# Reading an antibody interface on a bacterial cupin, swap by swap

The surface covered by this antibody Fv is a patch of strands and adjoining loops on a bacterial cupin domain protein. It offers a mix of hydrophobic side chains, charged groups and exposed backbone. All structures and binding effects described here were computed rather than measured, so they may be mistaken.

Target sequence: MSAAYLHIADLCREAQPPENGILSRTIYQDDRIKAVLFGFAAGQELSEHTASTPATLQFLSGEATLLLGEDEKPAGPGTFVQMGAGLKHAIHAKTPTVMLLLLHKDKA

Starting design: VH: EVQLVQSGAEVKKPGSSVKVSCKASGGNFNLHTYSWVRQAPGQGLEWMGGILSVLNIINYAQKFQGRVTITADESTSTAYMELSSLRSEDTAVYYCARKSFYFAGIDSWGQGTLVTVSS VL: NFMLTQPHSVSESPGKTVTISCTRSSGNKGKTYFYWYQQRPGSAPTTVIYRNDKRPSGVPDRFSGSIDSSSNSASLTISGLKTEDEADYYCQSFDSNVNEDVFGGGTKLTVL

Here is the predicted structure of the unmutated complex.
């Protein structure tokens, strides 16, 4: 019944940043992974938090600032972050920004 | 500026449960982590847990695991903390607190909710 | 799991300087920020230092924070003490091994 794959030609079109606020959309989920797209309006933030599982951030458009633990890093198209469980992080969009989040559901 | 307004004081019997609410103003509720911190009379601050609702990320302090449930209602911009199996030592002021990117931590505190557990 | 240790009380005269220490019980090689909160009697806490040494808008510049080079301890320094500074002060950091915020036991500052 389910297709053997999921194909999305352009992730940026699936979560275009709104004028205000953030758009988030789960684009794929199974027992091992949850994929969420974020469209941040300029100036929006995702507050400091930790996750119980490892996570991947992939920035697709826009400019943002990351806090990774105590480290402040710039982010833009092509920026890739792999995080272990328990790393505190936060995101602030300087411009309209599209970001993919992958939450890994394994225990390692 | 955000304001966090909590529900009113409660008096509870041992063995019962209490659910404290925290309504946030100032927008973007689902994008901020809301933490719960309590303070027993004459004692210090004790972290209980927190929620980031956009990702459904909920963390609990080990001490309260199994007794505390933290939830959020995005449509009302309200976070909730429910503590079950109440004991007299759970008598405390319960605070909600909001985290932000710029602080990488708590930038705002609610006014507190006194919960008294007595027979 | 670590604890944060603060002196139970400190006192000093108006106009003078006080330093309140906050020491982690074991080393933590991960970088974690320290925070300081002021709590006046009958009031909710307010943040006076965030991310080790930064002041929120509205907090006087006589409040300053510092950390040691290894991030094992932090200090809150209040210069030019005023009677309104009399309060309880809590430090806070984060334990990445258990994903918990950890508060120090608090320090009662008396301004005599």
């Amino acid at each position: 019944m389910s297709a053997a794959y999921l194909h999305i030609a352009d992730l940026c079109r699936e979560a275009q940043p709104p004028e205000n606020g953030i758009l988030s959309r789960t684009i794929y989920q199974d027992d091992r992974i949850k994929a969420v797209l974020f469209g941040f309006a300029a100036g929006q933030e995702l507050s400091e938090h930790t996750a119980s599982t490892p996570a991947t951030l992939q920035f697709l458009s826009g400019e943002a600032t990351l806090l990774l633990g105590e480290d402040e890093k710039p982010a833009g198209p092509g920026t890739f972050v792999q995080m272990g469980a328990g790393l505190k992080h936060a995101i602030h969009a300087k411009t309209p920004t599209v970001m993919l989040l992958l939450l890994h559901k394994d225990k390692a | 500026e955000v304001q966090l307004v909590q529900s009113g004081a409660e008096v509870k019997k041992p063995g019962s449960s209490v659910k404290v609410s925290c309504k946030a103003s100032g927008g973007n509720f689902n994008l901020h982590t809301y933490s719960w911190v309590r303070q027993a009379p004459g004692q210090g601050l004790e972290w209980m847990g927190g929620i980031l609702s956009v990702l459904n990320i909920i963390n609990y302090a080990q001490k309260f695991q199994g007794r505390v449930t933290i939830t959020a209602d995005e449509s009302t911009s309200t976070a909730y903390m429910e503590l079950s199996s109440l004991r007299s030592e759970d008598t405390a002021v319960y605070y909600c607190a909001r985290k932000s990117f710029y602080f990488a931590g708590i930038d705002s505190w609610g006014q507190g909710t006194l919960v008294t557990v007595s027979s | 799991n670590f604890m944060l240790t603060q002196p139970h009380s400190v006192s000093e005269s108006p106009g003078k300087t006080v330093t309140i220490s906050c020491t982690r019980s074991s080393g933590n090689k991960g970088k974690t920020y320290f925070y300081w909160y002021q709590q006046r009697p009958g009031s909710a806490p307010t943040t006076v230092i965030y991310r080790n040494d930064k002041r929120p808008s509205g907090v006087p510049d006589r409040f300053s924070g510092s950390i040691d080079s290894s991030s094992n301890s932090a200090s809150l320094t209040i210069s030019g003490l005023k009677t309104e500074d009399e309060a309880d002060y809590y430090c806070q950091s984060f334990d990445s091994n258990v994903n918990e915020d950890v508060f120090g036991g608090g320090t009662k500052l008396t301004v005599l």

Each candidate was made by swapping residues in the parent, the best design up to that point. Antibody residues are labelled VH or VL, and residues without a chain label belong to the target. Numbering runs sequentially along each chain and follows no antibody scheme.

## 1. VL Y33F

The first swap removed the hydroxyl from VL Y33 in CDR-L1. The tyrosine's contacts were unknown, because the starting design could not be placed reliably on the target.

The candidate ranked higher and became the parent. VL F33 lay against E70, with a backbone hydrogen bond between them. A less polar ring may have suited this spot, though without a dependable earlier structure that remained a guess.

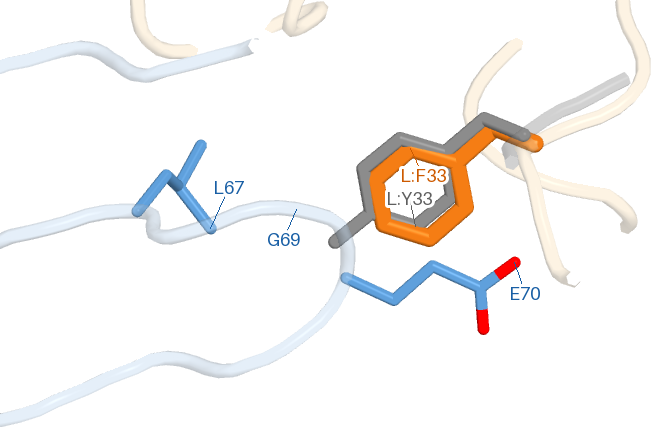
VL Y33F near L67, G69 and E70, with the old side chain in gray, the new one in orange and target residues in blue. In every panel, a dashed line is a polar contact in that particular model; the text goes by what most predictions agree on, which may be fewer bonds.

## 2. VH K99N

In CDR-H3, VH K99 formed a salt bridge with E48 and a backbone hydrogen bond to S47. Swapping it for asparagine left the ranking about level, and the parent stayed.

The backbone bond survived but the salt bridge went, while a new one appeared between VL D101 and K88. One charge pair may have made up for the other.

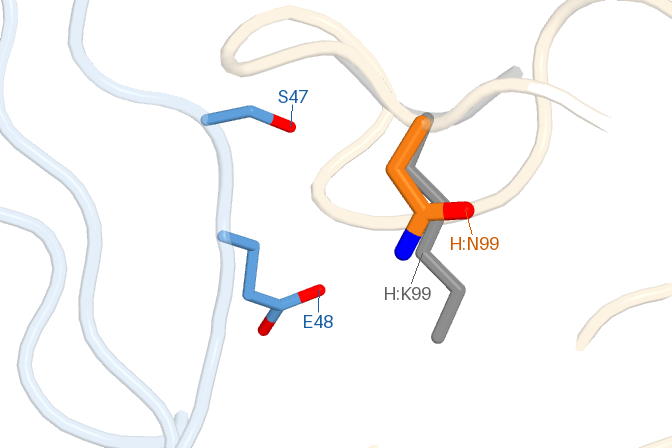
VH K99N beside target residues S47 and E48.

## 3. VH F101L

Leucine replaced VH F101, a CDR-H3 residue that nestled among E45, T65, L67, A90, I91 and H92 and made a backbone hydrogen bond to E45.

The swap was predicted to impair binding severely and was dropped. The antibody no longer had a reliable placement, so its new contacts could not be read. The broad aromatic ring had probably anchored the loop against these strands.

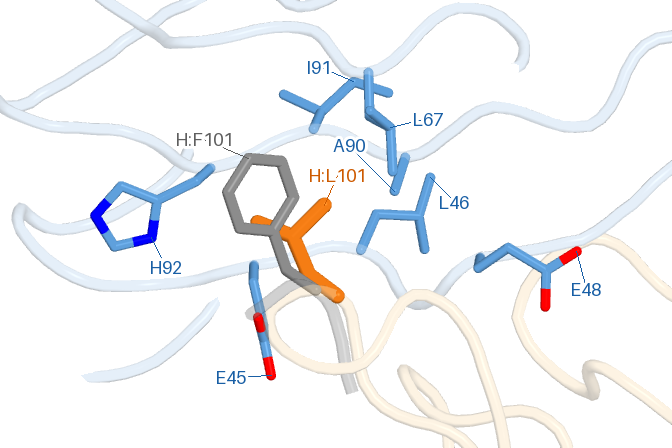
VH F101L with nearby target residues, including E45, L67, A90, I91 and H92.

## 4. VH H32E and VH N59Q

This candidate put glutamate at VH H32 in CDR-H1 and glutamine at VH N59 in CDR-H2. The histidine had rested against E45 and S47, and the asparagine had hydrogen-bonded to T50.

The modelled interface deteriorated, and neither swap was kept. VH Q59 still bonded to T50, but VH E32 only grazed S47, and VH F101 lost its backbone bond to E45. Placing an acid near E45 was a plausible cause, although the swaps were not tested separately.

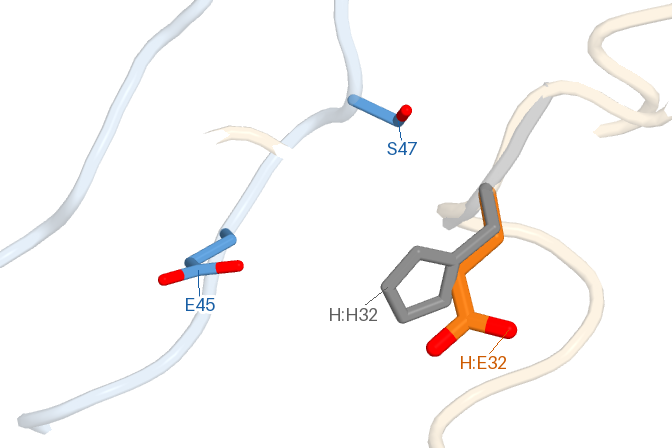
VH H32E beside target residues E45 and S47.

## 5. VH V54S

VH V54 in CDR-H2, which leaned on the ring of F38, was changed to serine. The candidate ranked lower and was set aside.

Serine lost the F38 contact and merely brushed L46. A small polar group was probably a poor substitute for valine's methyl groups on this hydrophobic surface.

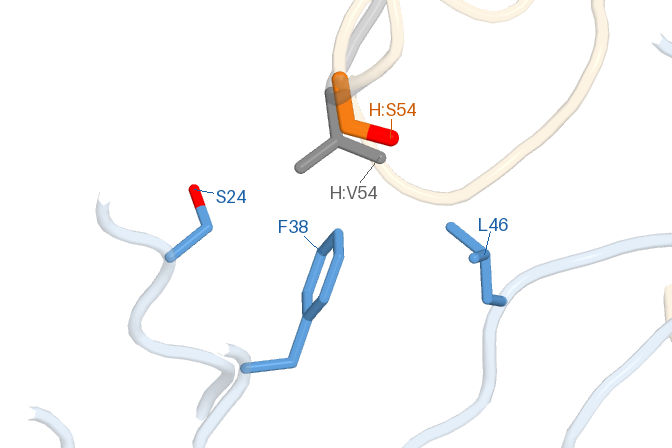
VH V54S with target residues S24, F38 and L46.

## 6. VL G30Y

Tyrosine took the place of VL G30, a CDR-L1 glycine with no consistent target contact. This was predicted to improve binding, and the candidate became the parent.

The new ring covered G86 and L87. VL K29 gained a hydrogen bond to the A85 backbone, VL N52 gained one to E70, and VL N99 met T50, while VH I57 lost contact with A51. Filling empty space beside the target loop seemed to settle the light chain more broadly.

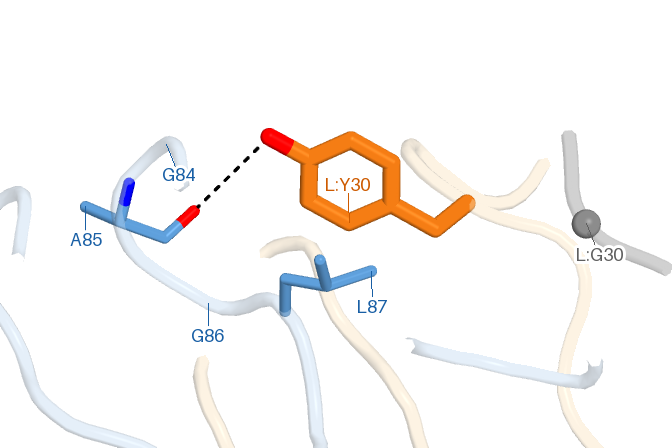
VL G30Y alongside target residues G84, A85, G86 and L87.

## 7. VH F101L

The leucine swap at VH F101 was made again, now with VL Y30 present. The phenylalanine still touched E45, T65, L67, A90, I91 and H92 and held its backbone bond to E45.

The candidate ranked lower and was not kept. Leucine lost T65, L67 and the backbone bond, while VH H32 parted from E45 and VL N99 from T50. The penalty was milder than in candidate 3, perhaps because the added light-chain contacts helped hold the complex in place.

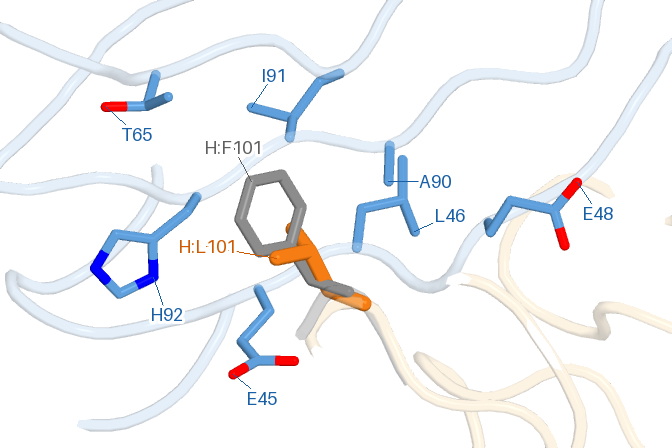
VH F101L among target residues including E45, T65, A90, I91 and H92.

## 8. VH N28H

VH N28 in CDR-H1 hydrogen-bonded to Q44. With histidine in its place, predicted binding was essentially unchanged, so the parent remained.

Histidine preserved the bond and also rested against Q44. Either polar side chain apparently met the need here, and the extra contact brought no clear benefit.

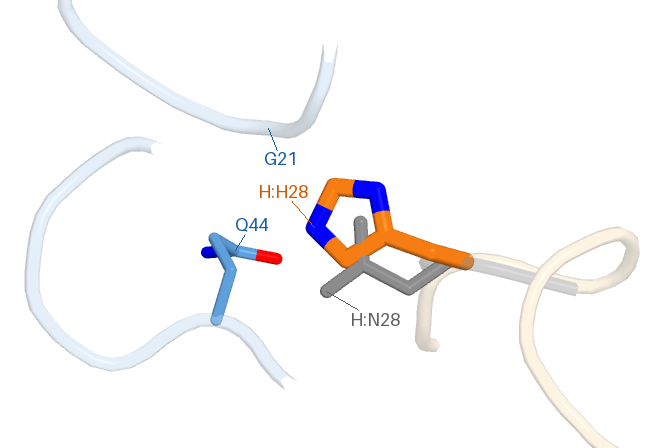
VH N28H near target residues G21 and Q44.

## 9. VH A104P

Proline was introduced at VH A104 in CDR-H3, where alanine had made only glancing contact with E48, L67 and K88. The modelled interface deteriorated, and alanine stayed.

Proline had no lasting contact with the target, although VH I57 regained A51 and VH N59 bonded to the T50 backbone. These contacts did not readily explain the decline. Proline restricts backbone geometry and lacks an amide hydrogen, so it may have strained the loop.

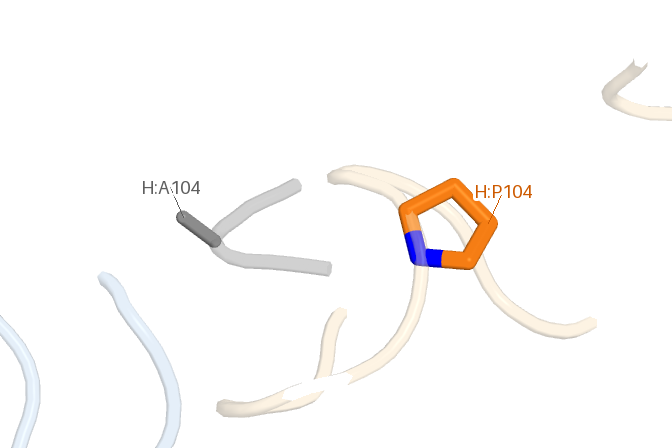
VH A104P with the old binder laid onto the new pose and no target residue close enough to draw.

## 10. VH L55M and VL Y30M

Methionine replaced both VH L55, which touched F38, H49 and L101 from CDR-H2, and VL Y30, which covered G86 and L87. The pair ranked far lower and was discarded.

VH M55 kept F38 and L101 and traded H49 for L46. VL M30 held only L87, and the contacts that VL K29, VL N52 and VL N99 had gained in candidate 6 disappeared. That reversal pointed to the missing tyrosine, though the VH swap could have contributed.

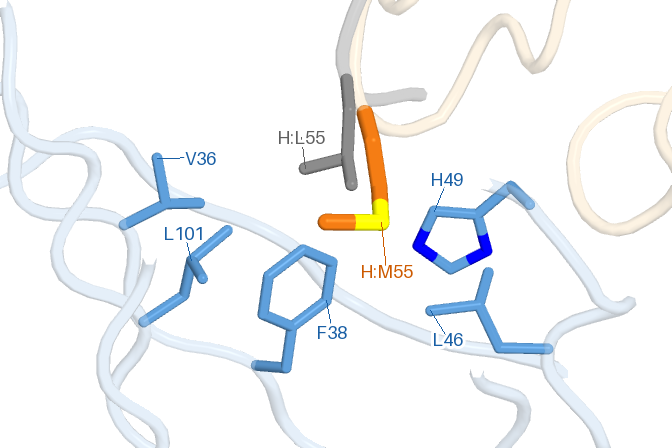
VH L55M with target residues V36, F38, L46, H49 and L101.

## 11. VH N30R and VL N99I

VH N30 in CDR-H1, which had no regular partner on the target, became arginine. VL N99 in CDR-L3, which touched T50, became isoleucine. The modelled interface improved, and both swaps were carried forward.

VH R30 hydrogen-bonded to S24, VL I99 settled against S52 and G86, and VL R51 picked up L67. Arginine's reach and isoleucine's nonpolar bulk could each have helped, but their shares could not be separated.

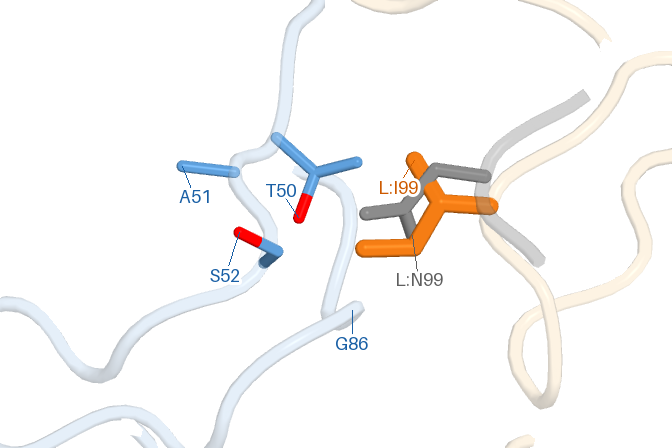
VL N99I near target residues T50, A51, S52 and G86.

## 12. VL K31N and VL R51Y

Asparagine replaced VL K31 in CDR-L1, and tyrosine replaced VL R51 in CDR-L2. The lysine had lain along E70 in a salt bridge, while the arginine had touched L67 and paired with E72.

The swaps were predicted to impair binding greatly, and the parent stood. VL N31 still touched E70 and VL Y51 still touched L67, but both salt bridges were gone. A backbone bond gained between VH L31 and S47 did not compensate. This acidic patch appeared to favor positive charge, though which bridge mattered more was unresolved.

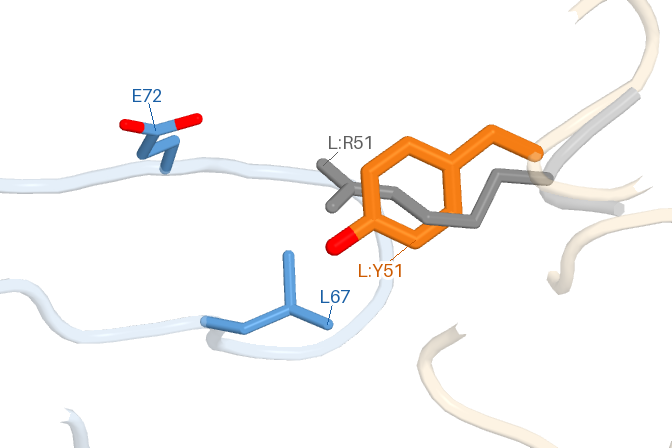
VL R51Y beside target residues L67 and E72.

## 13. VH N56D and VL T32D

Aspartate went in at both VH N56 in CDR-H2, which had no persistent target contact, and VL T32 in CDR-L1, which skimmed E70. The candidate ranked about the same, and neither swap was retained.

VH D56 just reached K34, while VL D32 lay against K88 in a salt bridge. K88 also gained a backbone bond with VH A104 and was no longer close to the like-charged VH K99. These favorable-looking contacts did not explain the flat result. The cost of stripping water from new charges may have offset them.

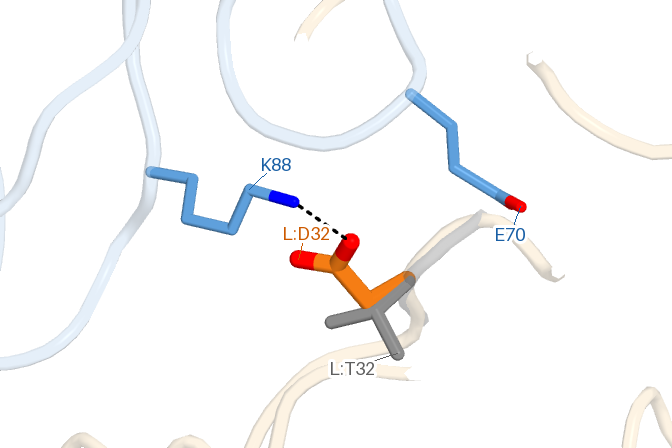
VL T32D with target residues E70 and K88.

## 14. VH L31A

VH L31 in CDR-H1 touched I22 and shared a backbone-to-backbone hydrogen bond with S47. Trimming it to alanine was predicted to improve binding, giving a new parent.

The I22 contact went, the S47 bond remained, and VL Y30 gained a hydrogen bond to the A85 backbone. The position's value probably lay in its main chain, and a smaller side chain may have let the antibody seat more comfortably.

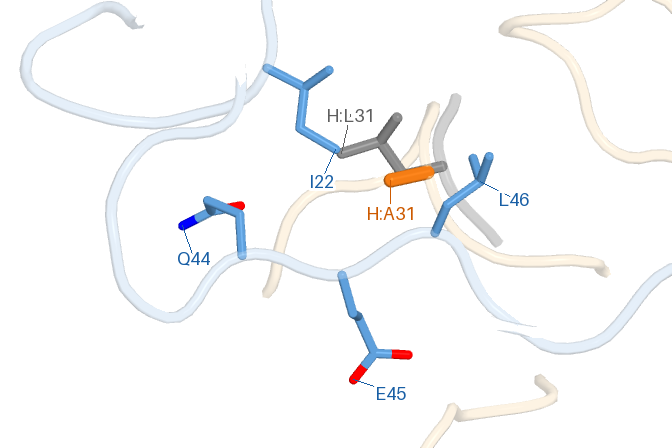
VH L31A near target residues I22, Q44, E45 and L46.

## 15. VH F101I

Isoleucine was substituted for VH F101, whose contacts still spanned E45, T65, L67, A90, I91 and H92. The modelled interface deteriorated sharply, and phenylalanine was retained.

Isoleucine kept the backbone bond to E45 but, like leucine, failed to reach T65 and L67. The hydrogen bonds from VL Y30 to A85 and VL N52 to E70 also vanished. Hydrophobicity alone seemed insufficient at a site that suited a long, flat ring.

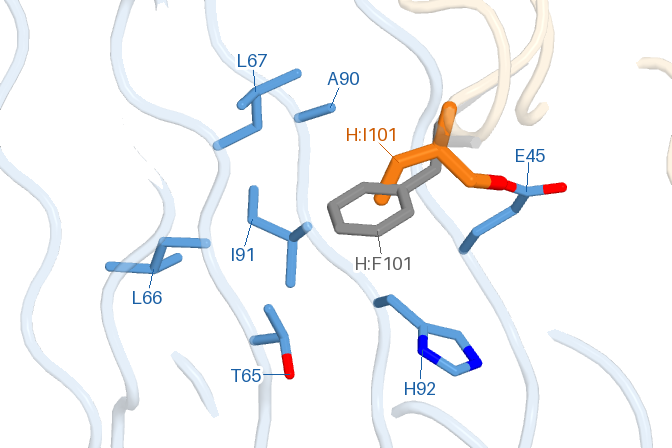
VH F101I among target residues including E45, T65, L67, A90 and H92.

## 16. VL D101E

VL D101 in CDR-L3, a salt-bridge partner of K88, was lengthened to glutamate. The ranking hardly moved, and the parent was kept.

The bridge persisted, but the longer acid came near the similarly charged E48. VH T33 gained a hydrogen bond to S47, while VL Y30 lost its bond to A85. The gains and losses may have cancelled.

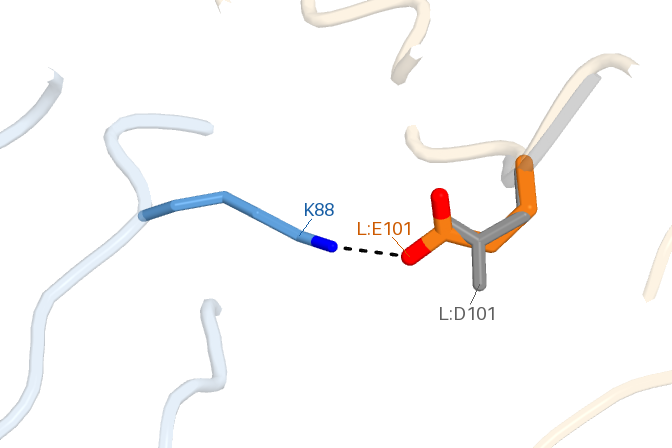
VL D101E beside target residue K88.

## What this target wants from a binder

Candidate 14 was the best overall. It carried VH N30R, VH L31A, VL G30Y, VL Y33F and VL N99I, ranked far above the start, and had a confidently predicted interface.

Final design: VH: EVQLVQSGAEVKKPGSSVKVSCKASGGNFRAHTYSWVRQAPGQGLEWMGGILSVLNIINYAQKFQGRVTITADESTSTAYMELSSLRSEDTAVYYCARKSFYFAGIDSWGQGTLVTVSS VL: NFMLTQPHSVSESPGKTVTISCTRSSGNKYKTFFYWYQQRPGSAPTTVIYRNDKRPSGVPDRFSGSIDSSSNSASLTISGLKTEDEADYYCQSFDSNVIEDVFGGGTKLTVL

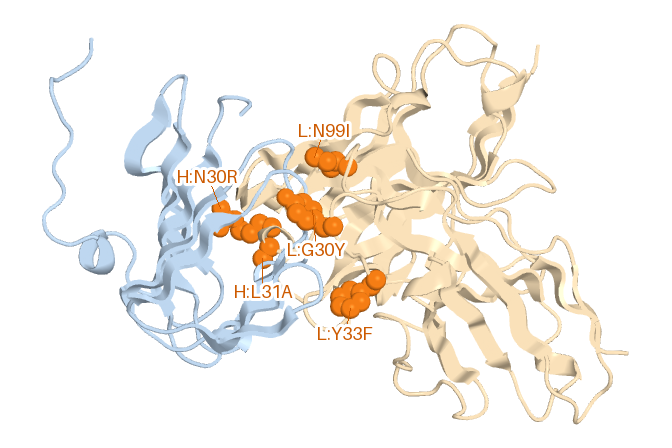
The final complex, with the target in pale blue, the binder in pale orange and side chains that differ from the start as orange spheres.

The predictions favored an aromatic anchor at VH 101, where phenylalanine reached from E45 and H92 across to T65 and L67. They also favored tyrosine at VL 30 over G86 and L87, phenylalanine at VL 33 beside L67 and E70, and a hydrophobic side chain at VH 54, which joined VH L55 against F38. Arginine at VH 30 and isoleucine at VL 99 were favored as a pair.

Around that core, the preferred design kept positive charges at VL 31 and VL 51 facing E70 and E72. Alanine suited VH 31, whose backbone bonded to S47. There was more latitude at VH 28 and VH 99, and either acid at VL 101 could pair with K88.

The models argued against leucine or isoleucine at VH 101, serine at VH 54 and proline at VH 104. With less certainty, since the swaps came in pairs, they also disfavored an acid at VH 32 near E45 and methionine at VL 30. Extra contacts alone did not ensure a higher rank.